The site on this HPr family phosphocarrier protein from Candidatus Egerieicola poses a problem of mixed chemistry. Its helices and an adjoining loop set nonpolar side chains among hydroxyls, amides and charges, so a binder has to cover the greasy parts without stranding polar groups away from water.

Target sequence: MHRYQVLFKDTKDVSDFVNIAMEYSMDMDIVLQRQMVDGKSFLGIASLLSRYRSEPLCLACAEKNPEFERRITRFLAA

The starting design is a helical minibinder of 71 residues: SSYQQLAEAIRTLLAGDPKDQQKALEAIKKVVKREDPEKRIKIVREILQQHPEVSDPLIDFIIEFVRSLLN

Modelled complex:
Amino acid sequence: MHRYQVLFKDTKDVSDFVNIAMEYSMDMDIVLQRQMVDGKSFLGIASLLSRYRSEPLCLACAEKNPEFERRITRFLAA
Amino acid sequence: SSYQQLAEAIRTLLAGDPKDQQKALEAIKKVVKREDPEKRIKIVREILQQHPEVSDPLIDFIIEFVRSLLN
């Protein structure tokens, strides 16, 4: 399991991230405050952010994919 | 009609299947970008409010996203 801290600045970031994530077959989960949603679900992530605004999220990926990592770099929290 | 197109797209979005979500969001974008976007956004909010499974904060999040599509 490969984990990343991600931060979405606005609703467009969520849409852009999901569009990228949908291109990959590996399982992805986004976790915050003991809640887990499908990392490929716009509505799931939106539901988390509607309740927990401006918090970094944990992205958990079943595989390590360097291409995916490169494409999501702008969402990674420093 | 715009109402019927938006109601269908929103129903599809709320069904929650990731395979359908991008299609639903694109359909909403196309209708909202037509003639009077502010009128179309009010219709989107009204439709969302008819769904008891959708909380007010989630409605606000979705409306914010729809507004961002107009920039």

All structures and binding outcomes here are computed predictions, and none has been measured. Each variant carries a substitution in the binder and is compared with the parent sequence, meaning the best design up to that point.

L58->Y is predicted to weaken binding to the target greatly. L58, on binder helix 4, rests against the target's L43 and A46. With tyrosine there is no reliable model of the complex, so the explanation is an inference: a long ring ending in a hydroxyl may not fit the space that leucine occupies.

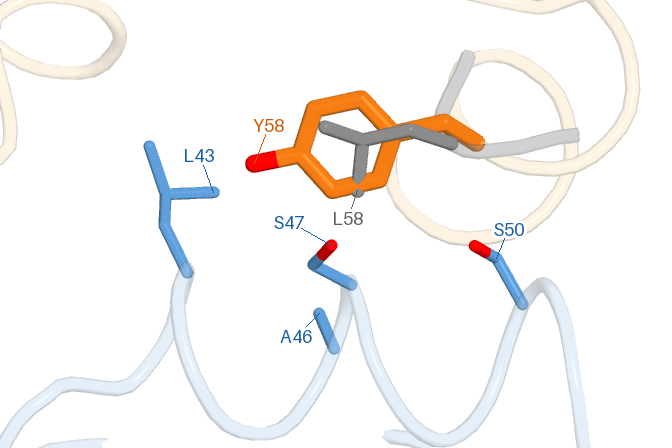
L58->Y, with the old side chain in gray, the new one in orange, and target residues L43, A46, S47 and S50 in blue. Each close-up shows one of several predicted models, with close polar atoms joined by dashes; the discussion ignores those that don't recur across predictions.

Under L58->E, the modelled interface becomes much weaker. Again the binder finds no convincing placement. Glutamate would bring a charge against the target's L43 and A46, which probably offer nothing to repay the loss of its surrounding water.

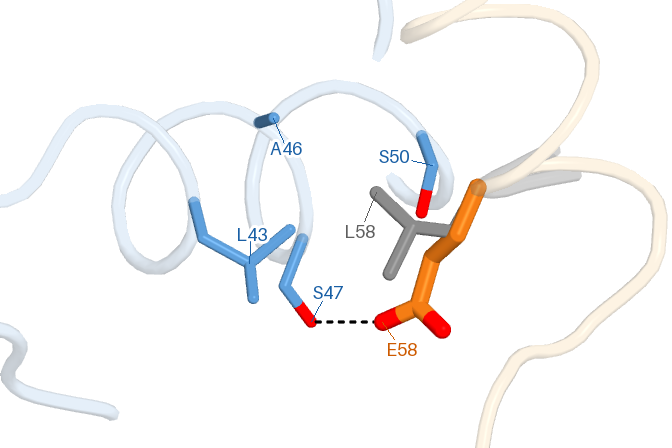
L58->E beside target residues L43, A46, S47 and S50.

With I62->E, predicted binding is sharply diminished. I62, also on binder helix 4, only grazes the target's L43, yet the variant has no dependable bound structure. A carboxylate may be unwelcome near that leucine, or the isoleucine may help hold the binder's own helices together.

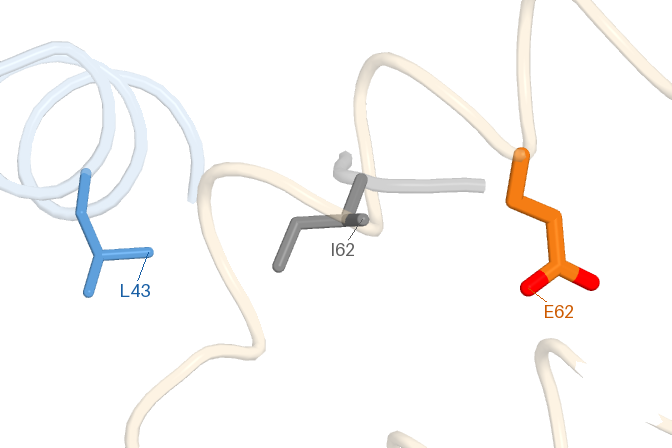
I62->E laid onto the parent's pose, with target residue L43.

The computed affinity of the L58->G variant is far lower than that of the parent sequence. Glycine removes the side chain that covers the target's L43 and A46, and the binding mode becomes uncertain. Lost packing and a more flexible helix could both contribute.

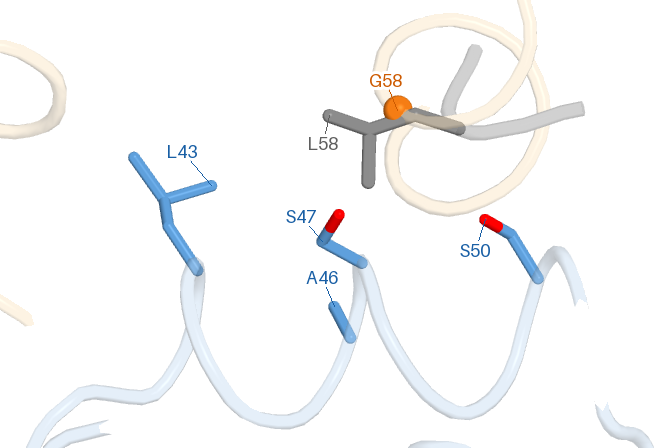
L58->G with target residues L43, A46, S47 and S50.

Set against the parent sequence, Q21->V comes out far behind in predicted affinity. Q21, on binder helix 2, hydrogen-bonds to the backbone of the target's K40 and F42 and lies against S41 and F42. Valine keeps only the packing on F42. Its side chain cannot form hydrogen bonds, which likely leaves that stretch of target backbone without a partner.

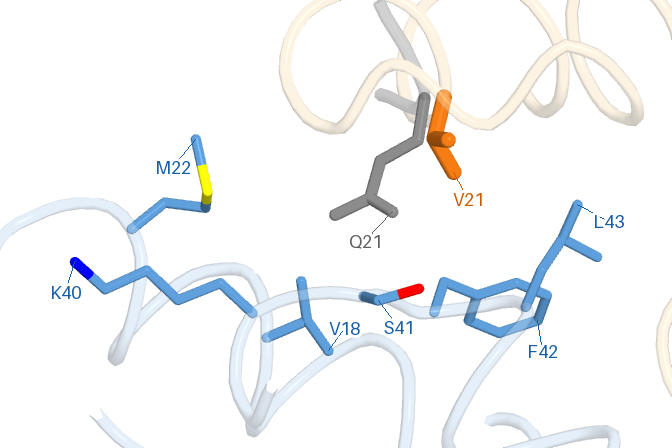
Q21->V among target residues K40, S41, F42 and L43.

L25->I is predicted to strengthen binding. On binder helix 2, leucine presses on the target's F42, whereas isoleucine only brushes it. Elsewhere, binder L58 gains contact with target S50, and binder Q22 loses its hydrogen bond to target N19. These contacts do not clearly explain the gain, although the new shape may let the binder settle differently. I25 is carried forward in the parent sequence.

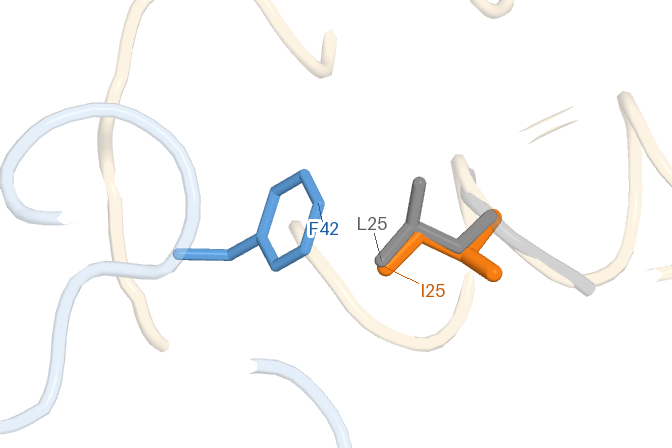
L25->I next to target residue F42.

Under P18->E, the interface is expected to become much weaker. P18, on binder helix 2, sits against the target's M22, K40 and S41. Glutamate still meets M22 and K40, but brings its negative charge close to the target's D38, making repulsion a plausible cause. Binder Q21 also rearranges, giving up its bond to the target's K40 backbone and its packing on F42 while bonding to S41 and the L43 backbone.

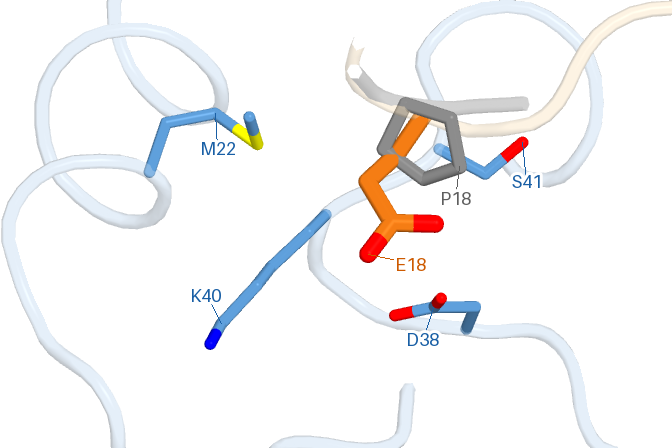
P18->E with target residues M22, D38, K40 and S41.

With P57->T, modelled binding is diminished. Both proline and threonine at this position on binder helix 4 touch the target's S50, so the contacts leave the loss unexplained. Proline's rigid backbone may help set the local shape of the helix.

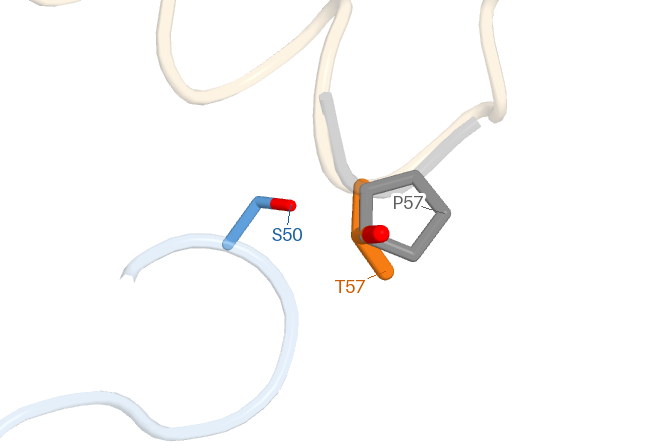
P57->T beside target residue S50.

The F65->L variant's predicted affinity is far lower than the parent's. F65, on binder helix 4, spans the target's T11, S15 and F42. Leucine keeps T11 and F42 and adds a backbone hydrogen bond to T11, but no longer reaches S15. Binder L58 and F61 both lose target S50, although binder Q22 regains its bond to target N19. The broad ring appears to seat this helix in a way the smaller side chain cannot.

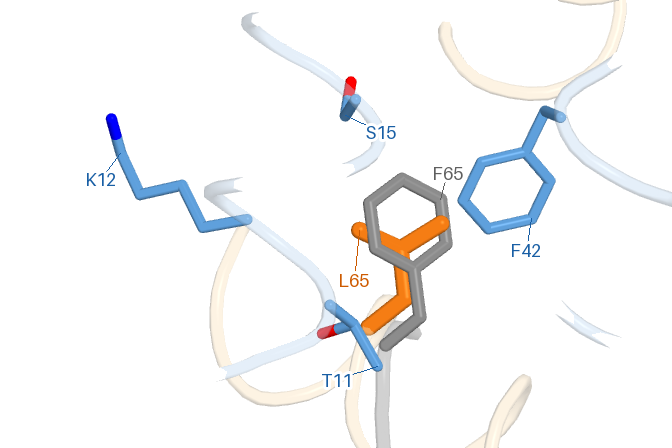
F65->L among target residues T11, K12, S15 and F42.

In computed affinity, I25->Y comes out far behind the parent sequence. Tyrosine leans on the target's F42, which isoleucine hardly meets, so lost contact is not the explanation. Taken with the leucine comparison, this suggests that binder position 25 suits a compact residue that leaves the target's ring some room.

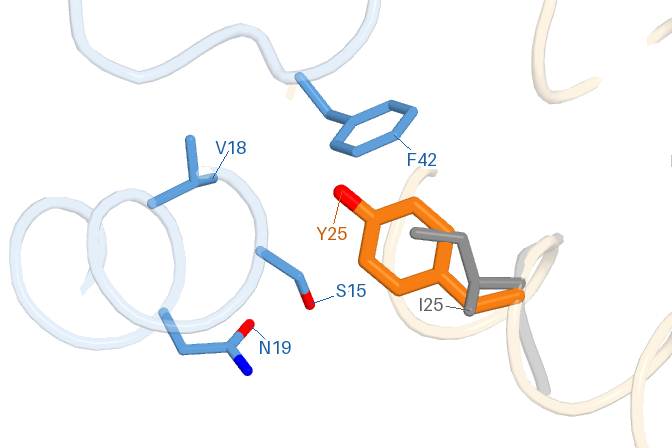
I25->Y with target residues S15, V18, N19 and F42.

I62->V weakens predicted binding. Valine, like isoleucine, only skims the target's L43, but binder L13 now touches that leucine and binder L58 comes away from target S50. Removing a methyl group may alter the binder's internal packing enough to shift the face it presents.

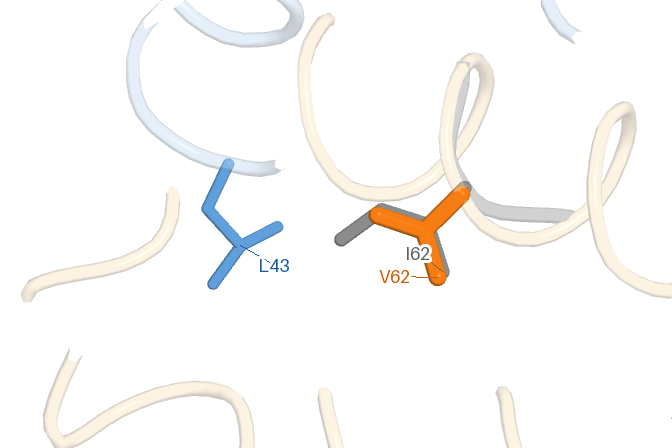
I62->V near target residue L43.

Under Q22->N, the modelled interface becomes neither appreciably stronger nor weaker. Q22, on binder helix 2, makes only glancing contact with the target's N19 in this parent, while asparagine forms a hydrogen bond to it. Such a bond probably does little more than replace one with water. The parent sequence keeps Q22.

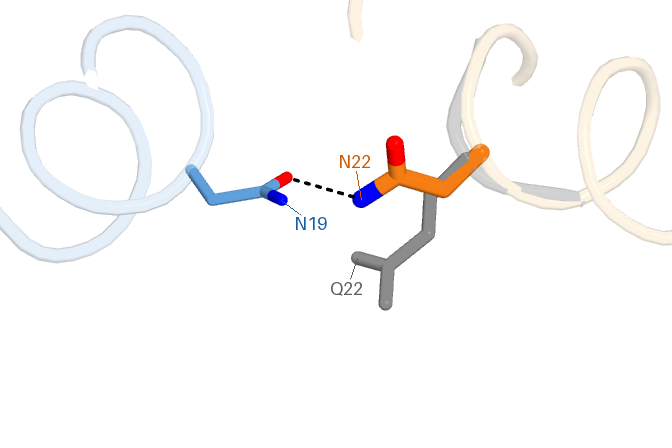
Q22->N facing target residue N19.

With L58->I, expected binding is greatly diminished. In the current parent, binder L58 lies across the target's A46, S47 and S50, and isoleucine retains only S47. Binder P57 and F61 also lose target S50, and binder L14 loses target L43, which binder I62 picks up. Since the isomers are similarly greasy, shape is the likely cause: isoleucine branches next to the backbone and seems to fit these small target residues poorly.

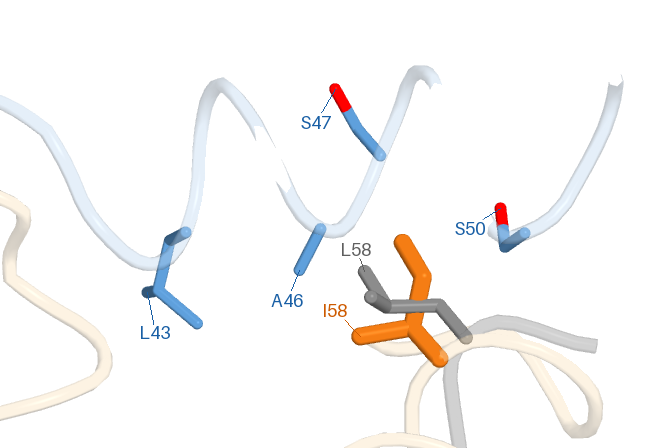
L58->I against target residues L43, A46, S47 and S50.

Compared with the parent sequence, the Q21->M variant has a much lower computed affinity. Methionine makes nonpolar contact with the target's V18 and F42 but gives up glutamine's hydrogen bonds to the K40 and F42 backbone. Binder P18 also loses target S41, and binder L58 loses target S50. Methionine has roughly glutamine's reach, which points to the amide as the missing feature.

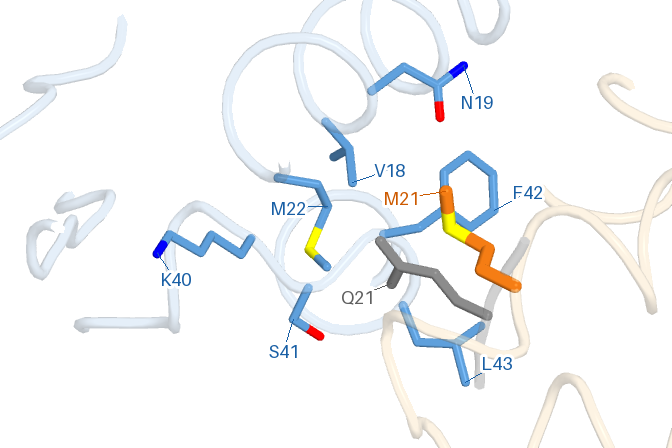
Q21->M among target residues V18, K40, S41 and F42.

The predicted affinity of L14->K comes out far behind that of the parent. L14, on binder helix 1, covers the target's L43, and the lysine variant cannot be placed on the target with any certainty. A charged tip is presumably a poor replacement in a contact between leucines.

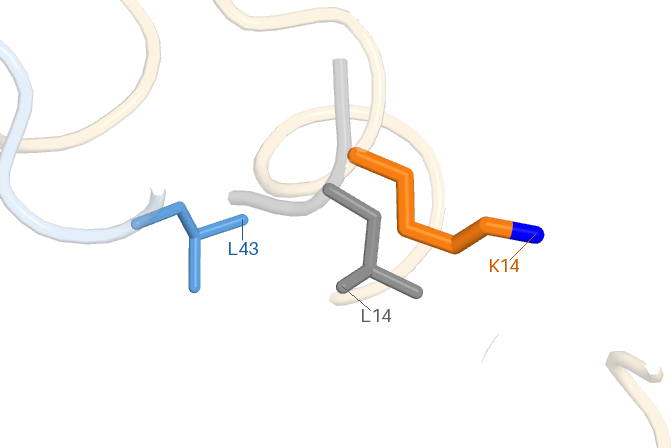
L14->K beside target residue L43.

Q21->L is expected to weaken binding severely. No trustworthy complex emerges, so there are no new contacts to inspect. Like valine and methionine, leucine lacks the amide that bonds to the backbone of the target's K40 and F42, and the same deficit may be at work.

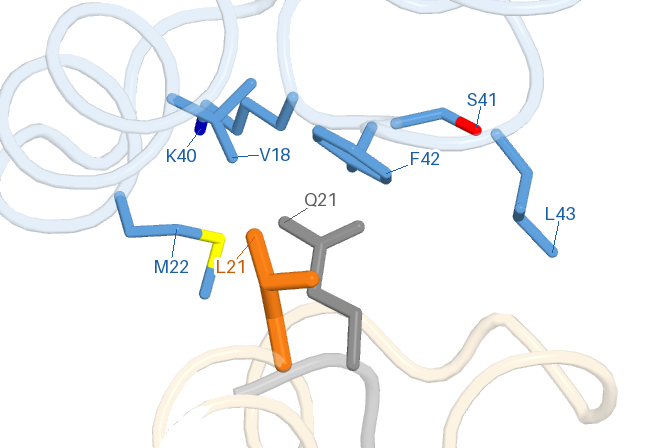
Q21->L with target residues V18, M22, K40 and F42.

Under F61->W, the predicted interface becomes much stronger. F61, on binder helix 4, contacts the target's T11, A46, L49 and S50. Tryptophan keeps all of these and extends to V14 and F42, while binder L13, on helix 1, also comes to rest on target F42. The larger indole appears to fill a mostly nonpolar hollow between the target's helices that phenylalanine occupies only in part. W61 joins I25 in the parent sequence.

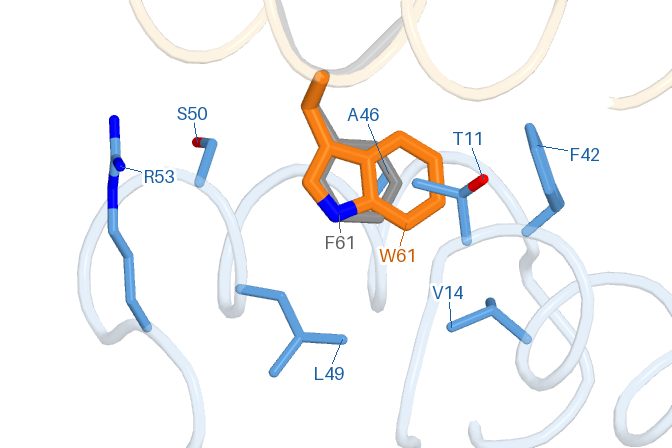
F61->W surrounded by target residues T11, V14, F42, A46, L49 and S50.

With Q21->M, now made in the parent carrying W61, computed binding is diminished. Methionine again exchanges the hydrogen bonds to the target's K40 and F42 backbone for purely nonpolar contact with V18 and F42. Binder P18 slips off target S41, and binder I25 loses the contact it has with target F42 in this parent. The penalty is smaller than before, perhaps because tryptophan holds the complex more securely, but glutamine is still preferred.

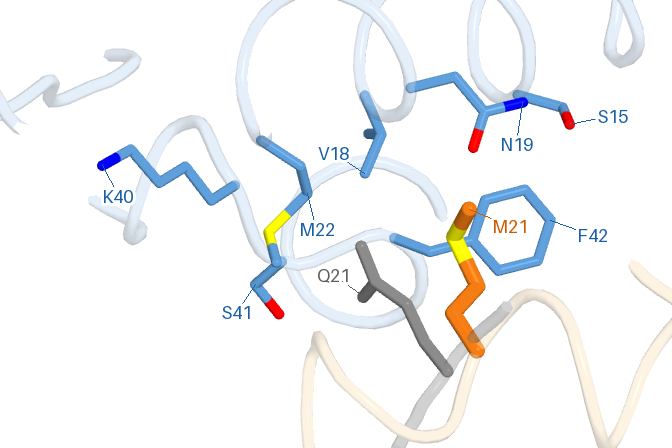
Q21->M in the W61 parent, with target residues V18, K40, S41 and F42.

The modelled affinity of the L58->F variant is far lower than that of the parent sequence. Here binder L58 rests on the target's A46 and S50. Phenylalanine keeps A46 and reaches L43 and S47, but leaves S50, and binder L13 parts from target F42. The ring may prop the surfaces apart, consistent with the poor result for tyrosine.

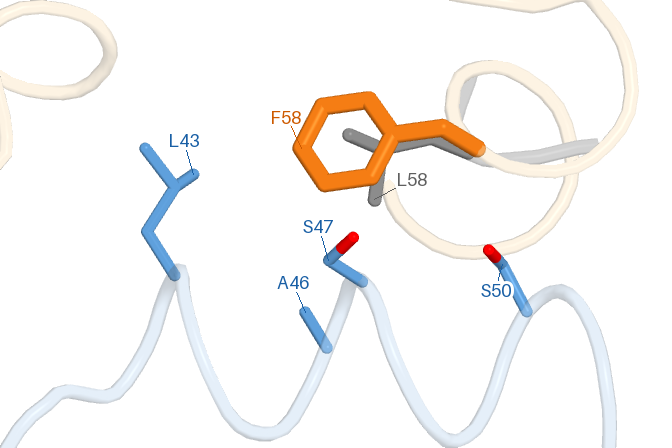
L58->F beside target residues L43, A46, S47 and S50.

The best design overall carries L25->I and F61->W and is predicted to bind far better than the starting design.

Final sequence: SSYQQLAEAIRTLLAGDPKDQQKAIEAIKKVVKREDPEKRIKIVREILQQHPEVSDPLIDWIIEFVRSLLN

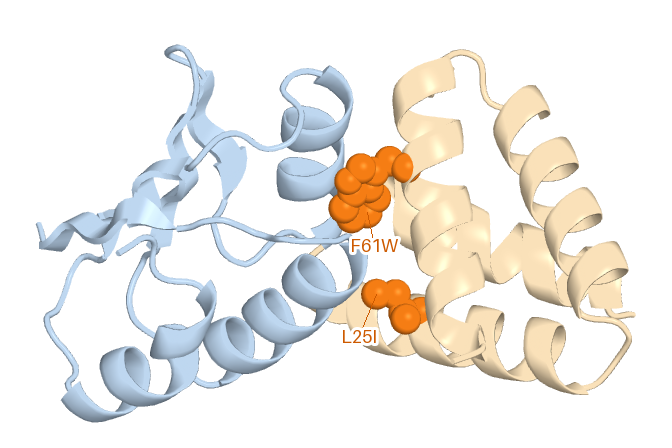
The whole final complex, with the target in pale blue, the binder in pale orange, and the substituted side chains I25 and W61 as orange spheres.

The predictions favor a binder that fits nonpolar side chains closely around the target's F42, L43 and A46 while offering a polar partner to the neighbouring backbone. On binder helix 4, this means a large aromatic residue at 61, with tryptophan reaching the target's V14 and F42, and phenylalanine at 65 across the target's T11, S15 and F42. Binder position 58 favors leucine over the aromatic, charged and beta-branched replacements tried, and over glycine. On binder helix 1, L14 supplies a nonpolar cover for the target's L43. The key polar residue is binder Q21, whose amide bonds to the target backbone at K40 and F42 and is matched by none of the nonpolar alternatives tried.

Around that core, the predictions favor isoleucine at binder positions 25 and 62 and proline at 18 and 57, while position 22 accepts either glutamine or asparagine. They argue against charges near the target's L43, an acidic side chain near its D38, and rings at binder positions 25 and 58. Added bulk is favored where the target seems to have room for it, as at binder position 61, and elsewhere a new contact is no guarantee of better predicted binding.